# Nanobody mutations at a helical site on a Sphingomonas terminase

The site on this terminase from Sphingomonas sp. S-NIH.Pt15_0812 poses a mixed chemical problem. Its helices place charged side chains, which are costly to remove from water, beside aliphatic ones, and a neighbouring loop presents a tryptophan and a phenylalanine. A binder has to cover the nonpolar surface while offering partners to the polar groups it buries. All structures and binding effects described here come from computation, not laboratory measurement.

Target sequence (possibly one domain of the protein): MLAPITDAIDPHANRRFAREVRDAREVRDARERRWRLAQHGYYAAQAYREHCTHMLRAAEIVHWRFDLPEAAEAARAQLSLVKAIDRLMATPAPTIGALRLKQKLRKVDGGRDRWEQAIMRDEQSLTGKV

Starting nanobody (VHH, 122 residues): EVQLQASGGGLVQAGGSLRLSCAASGSSFSVYAMAWYRQSPGKERELVAKSFDERTDYADSVKGRFTISNDAAKNTVDLQMNSLKPEDTAVYYCNARVSRRVYGGPFVQSVWGQGTQVTVSS

Co-folded model of the target and the binder:
């Protein structure tokens, strides 16, 4: 009795492999899409905070007061920016460039410990066992 | 993360002098304006003196008696109070407007110090 030569070629194995490759691409694409959404949310919040800063400075030129409504809006814009950064940090970095953005933000904020775990997870995911 | 520390208050007789000091500390900021406010019991906080872009301004009730001065290198502002009157009795607060670059962009904020008591006896 001889084993068929076709035992080394399994048509179901080829279909399983094709599904596995497609599924891996879908996961990667979803991860990248989530990152791009979070990143643009951060950019939008940063731009709005900058706008509010300019509006406050303009109001200060006209009025030398500390109870300007523009000051309250600038404070709200700062809080929204911090929330956008928190969402960005919670989003797994899909690339080394994404990781470098997180590392830059941690450094500028004086090394906040709350983001350390998220950055360490990305470092391991992107540079570990390779 | 920017903090103001006010000092120099106390008890003094009418006609006397006091010097208040306020120091800003923290990381990666610049101070572009500083001010002193005061609050007497039952009254709202009022501006006493301000310094902005090399310009100074004073409340009418203190002109000629009080002098605000700053040291931009040390991020400090002082209030020299001369010819003190019982009506100058109040808690004095310093305030600074600071500019920072945070998360890749400019941010301006207003920071308050703790109050320091000034009491002028007749």
């Amino acid at each position: 009795m001889l084993a068929p030569i076709t035992d080394a070629i399994d048509p179901h194995a080829n279909r399983r492999f094709a599904r596995e490759v497609r599924d891996a691409r879908e996961v990667r694409d979803a991860r990248e899409r989530r990152w791009r959404l979070a990143q643009h949310g951060y950019y939008a919040a940063q731009a709005y905070r900058e706008h509010c800063t300019h509006m406050l400075r303009a109001a200060e030129i006209v009025h030398w007061r500390f109870d300007l409504p523009e000051a309250a809006e600038a404070a709200r814009a700062q809080l929204s920016l911090v929330k956008a950064i928190d969402r960005l940090m919670a989003t797994p970095a899909p690339t080394i460039g994404a990781l470098r953005l997180k590392q830059k933000l941690r450094k500028v904020d004086g090394g906040r410990d709350r983001w350390e775990q998220a950055i360490m997870r990305d470092e391991q995911s992107l540079t570990g066992k390779v | 993360e920017v903090q103001l520390q006010a000092s120099g208050g106390g008890l003094v007789q009418a006609g006397g002098s006091l010097r208040l000091s306020c120091a800003a500390s923290g990381s990666s900021f610049s101070v572009y304006a500083m001010a002193w406010y005061r609050q007497s019991p039952g009254k709202e906080r009022e501006l006493v003196a301000k310094s902005f872009d090399e310009r100074t301004d004073y409340a009418d009730s203190v002109k000629g008696r009080f002098t605000i001065s700053n040291d931009a290198a040390k991020n400090t502002v002082d209030l020299q109070m001369n010819s003190l009157k019982p009506e100058d009795t109040a808690v004095y607060y310093c305030n600074a407007r600071v500019s920072r670059r945070v998360y890749g962009g400019p941010f301006v904020q207003s920071v308050w110090g703790q109050g320091t008591q000034v009491t002028v006896s007749s």

Residues are numbered sequentially along each chain, without an antibody numbering scheme. In the starting model, the binder's CDR3 lies along the target helices, while residues of CDR1, CDR2, CDR3 and the framework gather around the target's W64 and F66. Each variant adds a mutation to the running best and is compared with it.

## F107→Y

The binder's F107, in CDR3, rests against the target's R49 and Q78. Tyrosine here is predicted to be advantageous, and the variant becomes the running best. The ring keeps both neighbours and also reaches the target's A74. The hydroxyl probably extends the fit and suits these partly polar surroundings, although no new hydrogen bond appears.

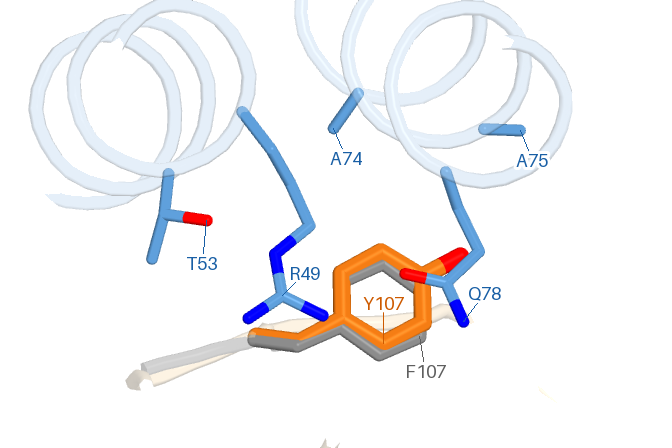
F107→Y with target R49, T53, A74, A75 and Q78; in the close-ups, the old side chain is gray, the new one orange and the target's residues blue. Each close-up shows one of several predicted models, with close polar atoms joined by dashes; a bond that most other predictions lack is treated as absent in the text.

## Y32→V

In the binder's CDR1, Y32 lies against the target's R57 and E60 and hydrogen-bonds to E60. The change to valine is predicted to be severely damaging. No reliable binding arrangement emerges, so new contacts cannot be assigned. Valine is presumably too short to cover these side chains, and it has no donor for the carboxylate.

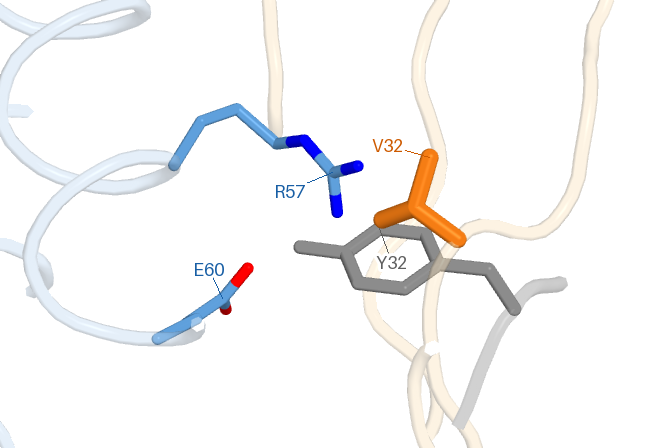
Y32→V beside target R57 and E60.

## V102→Y

The binder's V102, in CDR3, touches the target's V108 and makes a backbone hydrogen bond to its R49. Tyrosine is predicted to be damaging. The backbone bond survives, but the side chain now meets the target's Q78 in place of V108. A compact nonpolar contact may be worth more here than a large ring set against a polar amide.

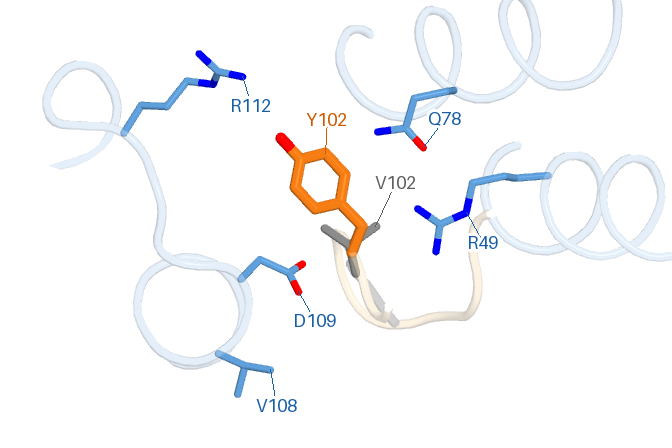
V102→Y with target R49, Q78, V108, D109 and R112.

## R97→W

R97, in the binder's CDR3, forms a salt bridge with the target's E60, lies against F66 and hydrogen-bonds to the F66 backbone. Replacing it with tryptophan is predicted to be severely damaging, and the complex can no longer be modelled with confidence. An indole could in principle cover a phenylalanine, but it cannot balance the charge on E60, and its rigid bulk may fit poorly where a flexible chain did.

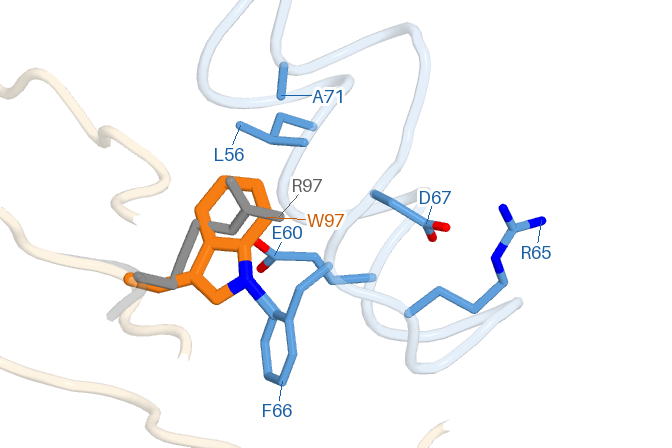
R97→W among target L56, E60, R65, F66, D67 and A71.

## N95→D

The binder's N95, at the base of CDR3, contacts the target's F66. Aspartate is predicted to be tolerated, with essentially no change, and is not carried forward. It keeps the F66 contact, while the binder's F52 gains one with the target's E60. Asparagine and aspartate have nearly the same shape, which suggests that this contact is insensitive to the added charge.

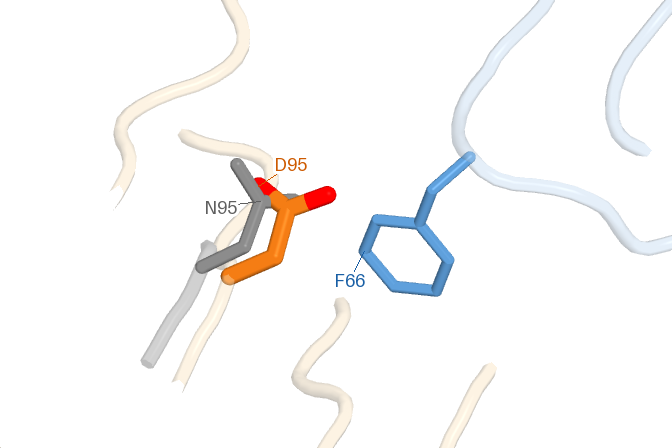
N95→D next to target F66.

## Y107→V

The binder's Y107 spans the target's R49, A74 and Q78. For valine at this position, the prediction is a severely damaging effect. The model gives no dependable placement of the binder. Since both phenylalanine and tyrosine support the complex, the likely cause is the loss of a broad ring that a short, branched side chain cannot replace.

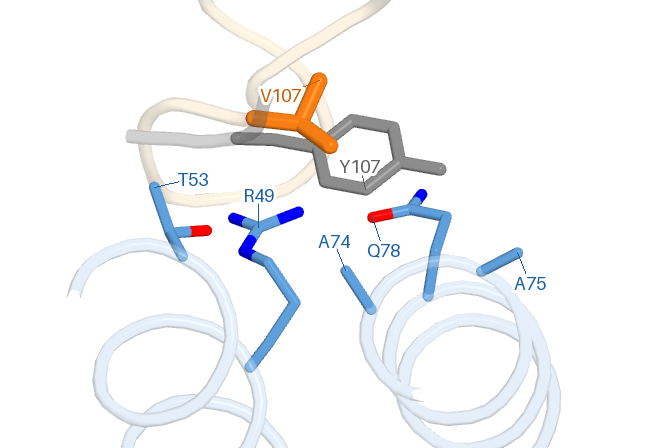
Y107→V with target R49, T53, A74, A75 and Q78.

## A35→V

A35, in the binder's CDR1, offers only a methyl group to the target's F66. Valine is predicted to be advantageous and joins Y107 in the running best. It retains the F66 contact; elsewhere, the binder's F52 now also meets F66, and its P106 meets the target's E50. The extra carbons plausibly fill space around the phenyl ring without burying a polar group.

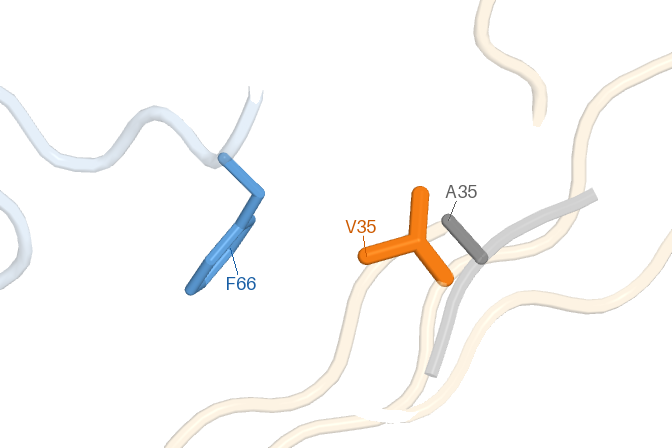
A35→V against target F66.

## V108→Q

The binder's V108, in CDR3, sits on the target's T53, L56 and R57. Glutamine is predicted to be damaging. It still reaches T53 and R57 but loses L56. The binder's K50 also leaves the target's F66, and the backbone of its Y103 stops bonding to the target's Y42. A polar amide is probably a poorer partner than valine for a patch containing leucine.

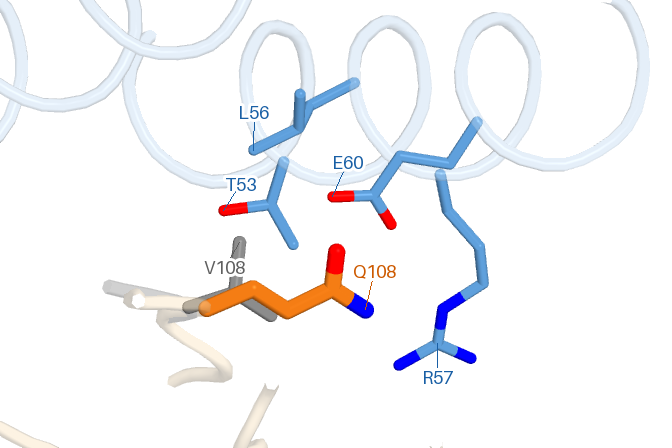
Binder V108→Q with target T53, L56, R57 and E60.

## G104→P

G104, in the binder's CDR3, hydrogen-bonds through its backbone to the target's Q46. The proline variant is predicted to be damaging. Proline keeps that bond and touches the target's Y42 and Q46, and the binder's Y103 gains contact with the target's K104. However, the backbone bonds from binder V102 to target R49 and from binder Y103 to target Y42 disappear, as does the contact of binder K50 with target F66. Proline's restricted geometry may pull the adjacent backbone out of register.

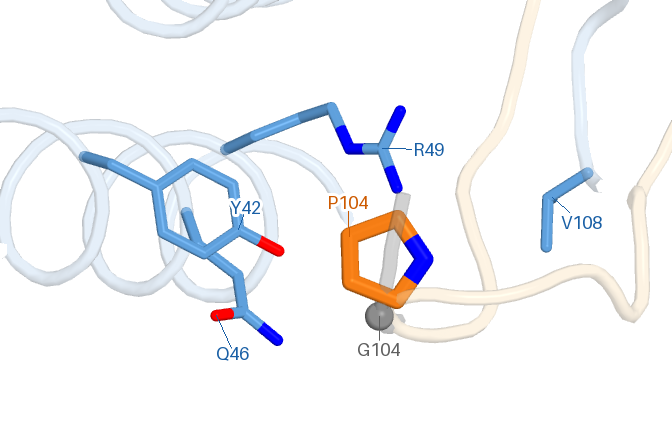
G104→P near target Y42, Q46, R49 and V108.

## Y32→F

This mutation removes only the hydroxyl from the binder's Y32, which contacts the target's R57 and hydrogen-bonds to E60. The effect is predicted to be damaging, though less so than that of valine. Phenylalanine stays against R57 but loses E60 altogether. Together, the two variants suggest that the ring provides useful coverage and that the hydroxyl adds a separate contribution by engaging the carboxylate.

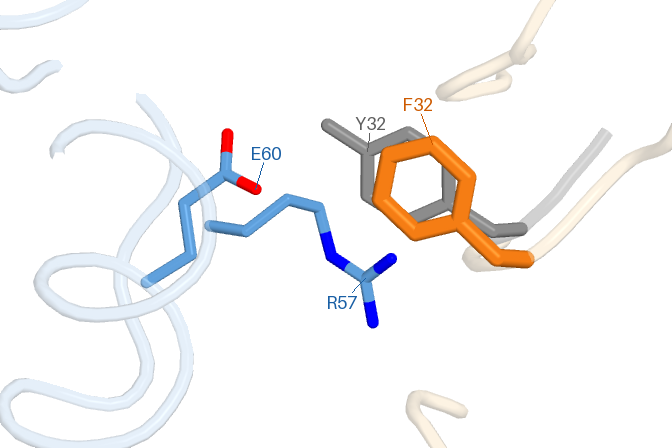
Y32→F beside target R57 and E60.

## R97→I

In the running best, the binder's R97 pairs with the target's E60 and touches F66. Isoleucine is predicted to be severely damaging. The F66 contact remains, but the salt bridge is gone. The binder's Y32 also loses its packing with E60, and its P106 loses the target's E50 and a backbone bond to T53. With aromatic and aliphatic replacements both faring badly, the charge pair is the likely requirement.

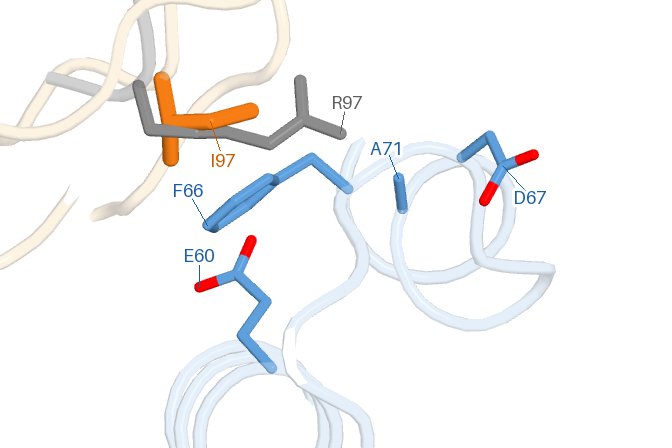
R97→I with target E60, F66, D67 and A71.

## G105→L

The binder's G105, in CDR3, makes a backbone hydrogen bond to the target's R49. Adding a leucine side chain is predicted to be damaging. Leucine preserves the bond and touches the target's Q46 and E50, and the binder's P106 gains a backbone bond to R49. Yet the backbone bonds of binder Y103 to target Y42 and binder G104 to target Q46 are lost, along with the contact between binder K50 and target F66. As at position 104, added bulk seems to disturb the loop's hydrogen bonding.

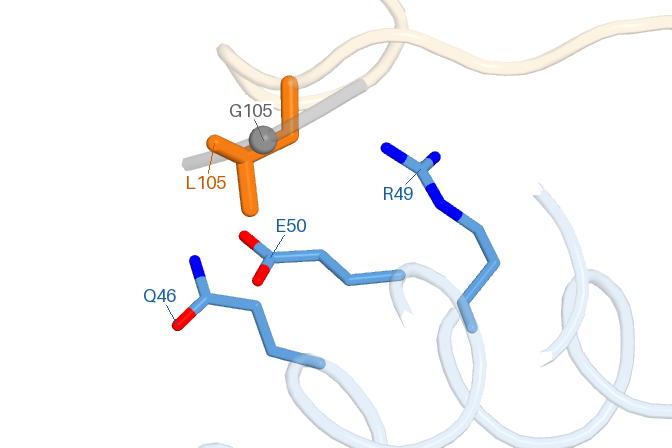
G105→L near target Q46, R49 and E50.

## Y107→Q

Here the binder's Y107, whose ring lies against the target's R49 and Q78, becomes glutamine. The mutation is predicted to be damaging, though milder than valine. Glutamine keeps only Q78, while the binder's P106 gains a backbone bond to R49 and a contact with the target's T53. Its length may preserve some of the reach that valine lacks, but an aromatic face appears better suited to lying against the arginine.

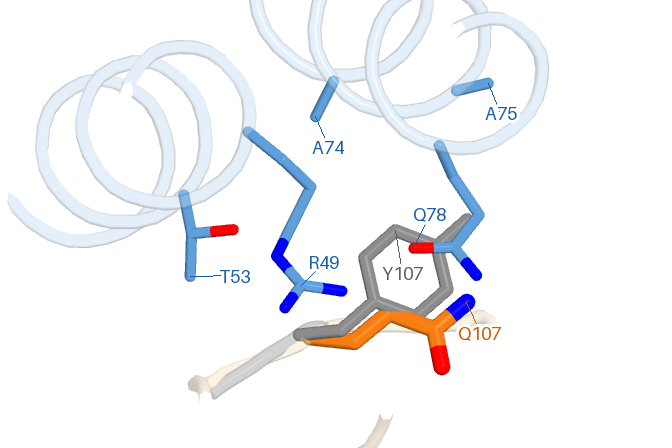
Y107→Q with target R49, T53, A74, A75 and Q78.

## R100→Y

R100, in the binder's CDR3, has no persistent contact with the target. Tyrosine is predicted to be advantageous and enters the running best. It makes no lasting contact either, but its neighbours adjust: binder Y103 meets target Q78, Y107 meets A74, and the backbone bond of P106 moves from target T53 to R49. Binder K50 loses target F66. Direct contacts do not explain the gain, which might reflect loop shape or reduced positive charge.

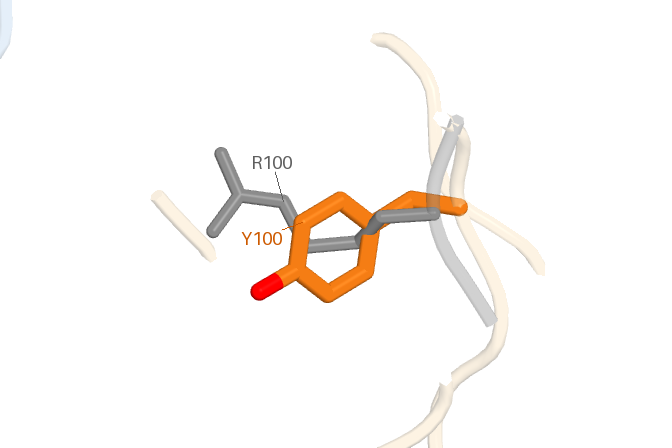
R100→Y, with no target residue near enough to be drawn.

## F52→G

The binder's F52, in CDR2, touches the target's E60, I61, W64 and F66. Removing its side chain is predicted to be advantageous, and G52 is kept in the running best. The glycine backbone hydrogen-bonds to W64, and the binder's D53 forms a new salt bridge with the target's R57. The ring may have been holding CDR2 away from these polar partners, so extensive contact need not mean the best fit.

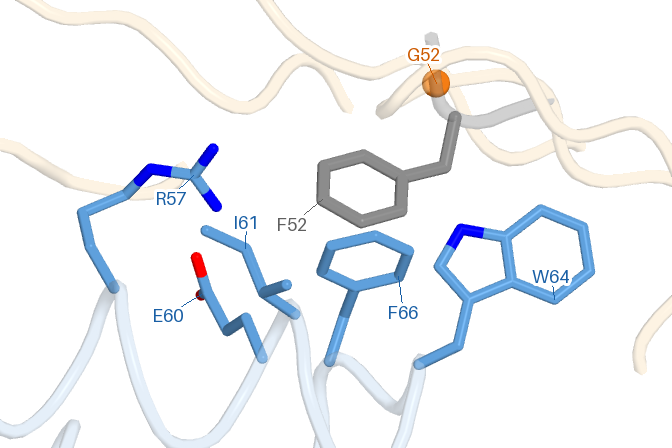
F52→G with target R57, E60, I61, W64 and F66.

## R55→F

R55, in the binder's CDR2, hydrogen-bonds to the backbone of the target's I61 and lies against W64. Phenylalanine is predicted to be severely damaging. The binder shifts, and the new ring only grazes the target's E60. Binder A33 and V35 lose target F66, and K50 loses its bond to the W64 backbone. Instead, binder R45 meets F66 and L47 meets the target's W64 and R65. The arginine's hydrogen bond, which phenylalanine cannot make, probably helps to position CDR2.

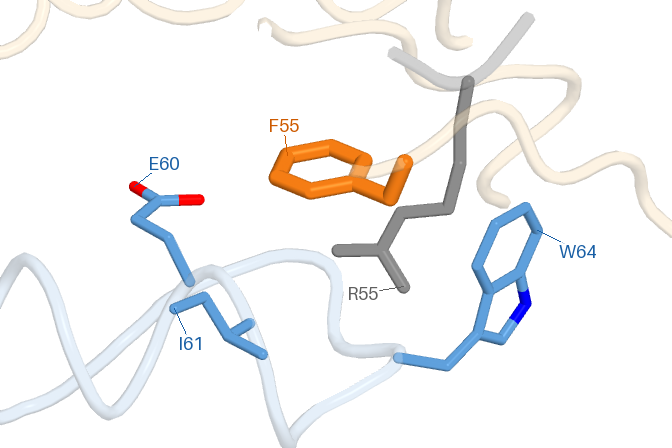
R55→F near target E60, I61 and W64.

## R55→V

Valine offers a smaller replacement for the binder's R55 and its contacts with the target's I61 and W64. It is predicted to be damaging, although less than phenylalanine. V55 stays largely clear of the target. Binder A33, V35 and K50 lose the same interactions as before, while Y37 and R45 meet target F66 and L47 meets W64. The similar losses with both replacements point to the missing arginine as the common cause.

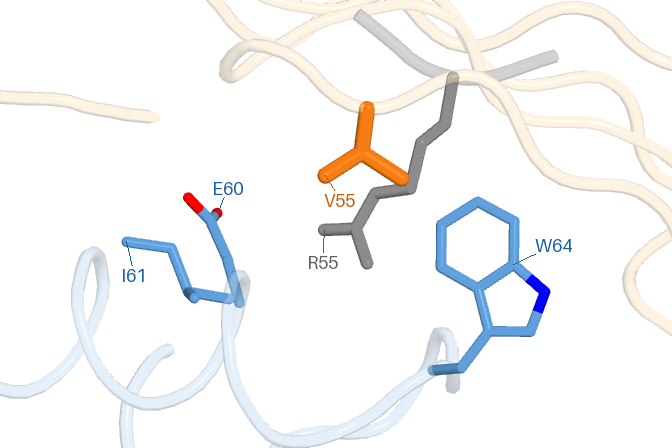
R55→V near target E60, I61 and W64.

## The final design

The best design overall carries A35→V/F52→G/R100→Y/F107→Y. It is predicted to bind far better than the starting nanobody, and its interface is modelled with confidence.

Final sequence: EVQLQASGGGLVQAGGSLRLSCAASGSSFSVYAMVWYRQSPGKERELVAKSGDERTDYADSVKGRFTISNDAAKNTVDLQMNSLKPEDTAVYYCNARVSYRVYGGPYVQSVWGQGTQVTVSS

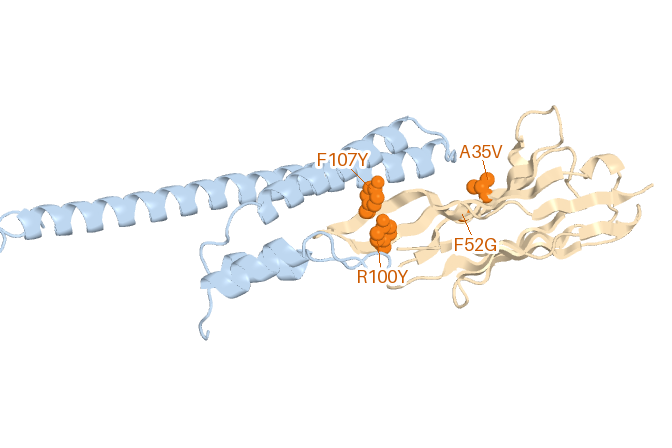
The whole final complex, with the target pale blue, the binder pale orange and the side chains that differ from the start as orange spheres.

## What this target wants from a binder

Around the target's R57 and E60, the predictions favor specific polar partners: the binder's R97 for a salt bridge to E60, and Y32 for both its ring and its hydroxyl. At the target's W64 and F66, they favor valine at binder position 35, arginine at 55 and glycine at 52, which appears to let D53 pair with R57. Position 95 accepts asparagine or aspartate.

Along the helices, the predictions favor an aromatic ring at binder position 107, preferably tyrosine, and compact valines at 102 and 108. Glycines at 104 and 105 seem to preserve the loop's backbone bonds to the target's Y42, Q46 and R49. The binder's Y103 lies among the target's L81, V82, I85 and W115, although no variant tests its contribution. Tyrosine is preferred to arginine at 100, apparently for indirect reasons.

The changes to avoid, on these predictions, are nonpolar replacements for the binder's Y32, R55 and R97, loss of the ring at 107, a polar amide at 108, and added bulk at 102, 104 or 105.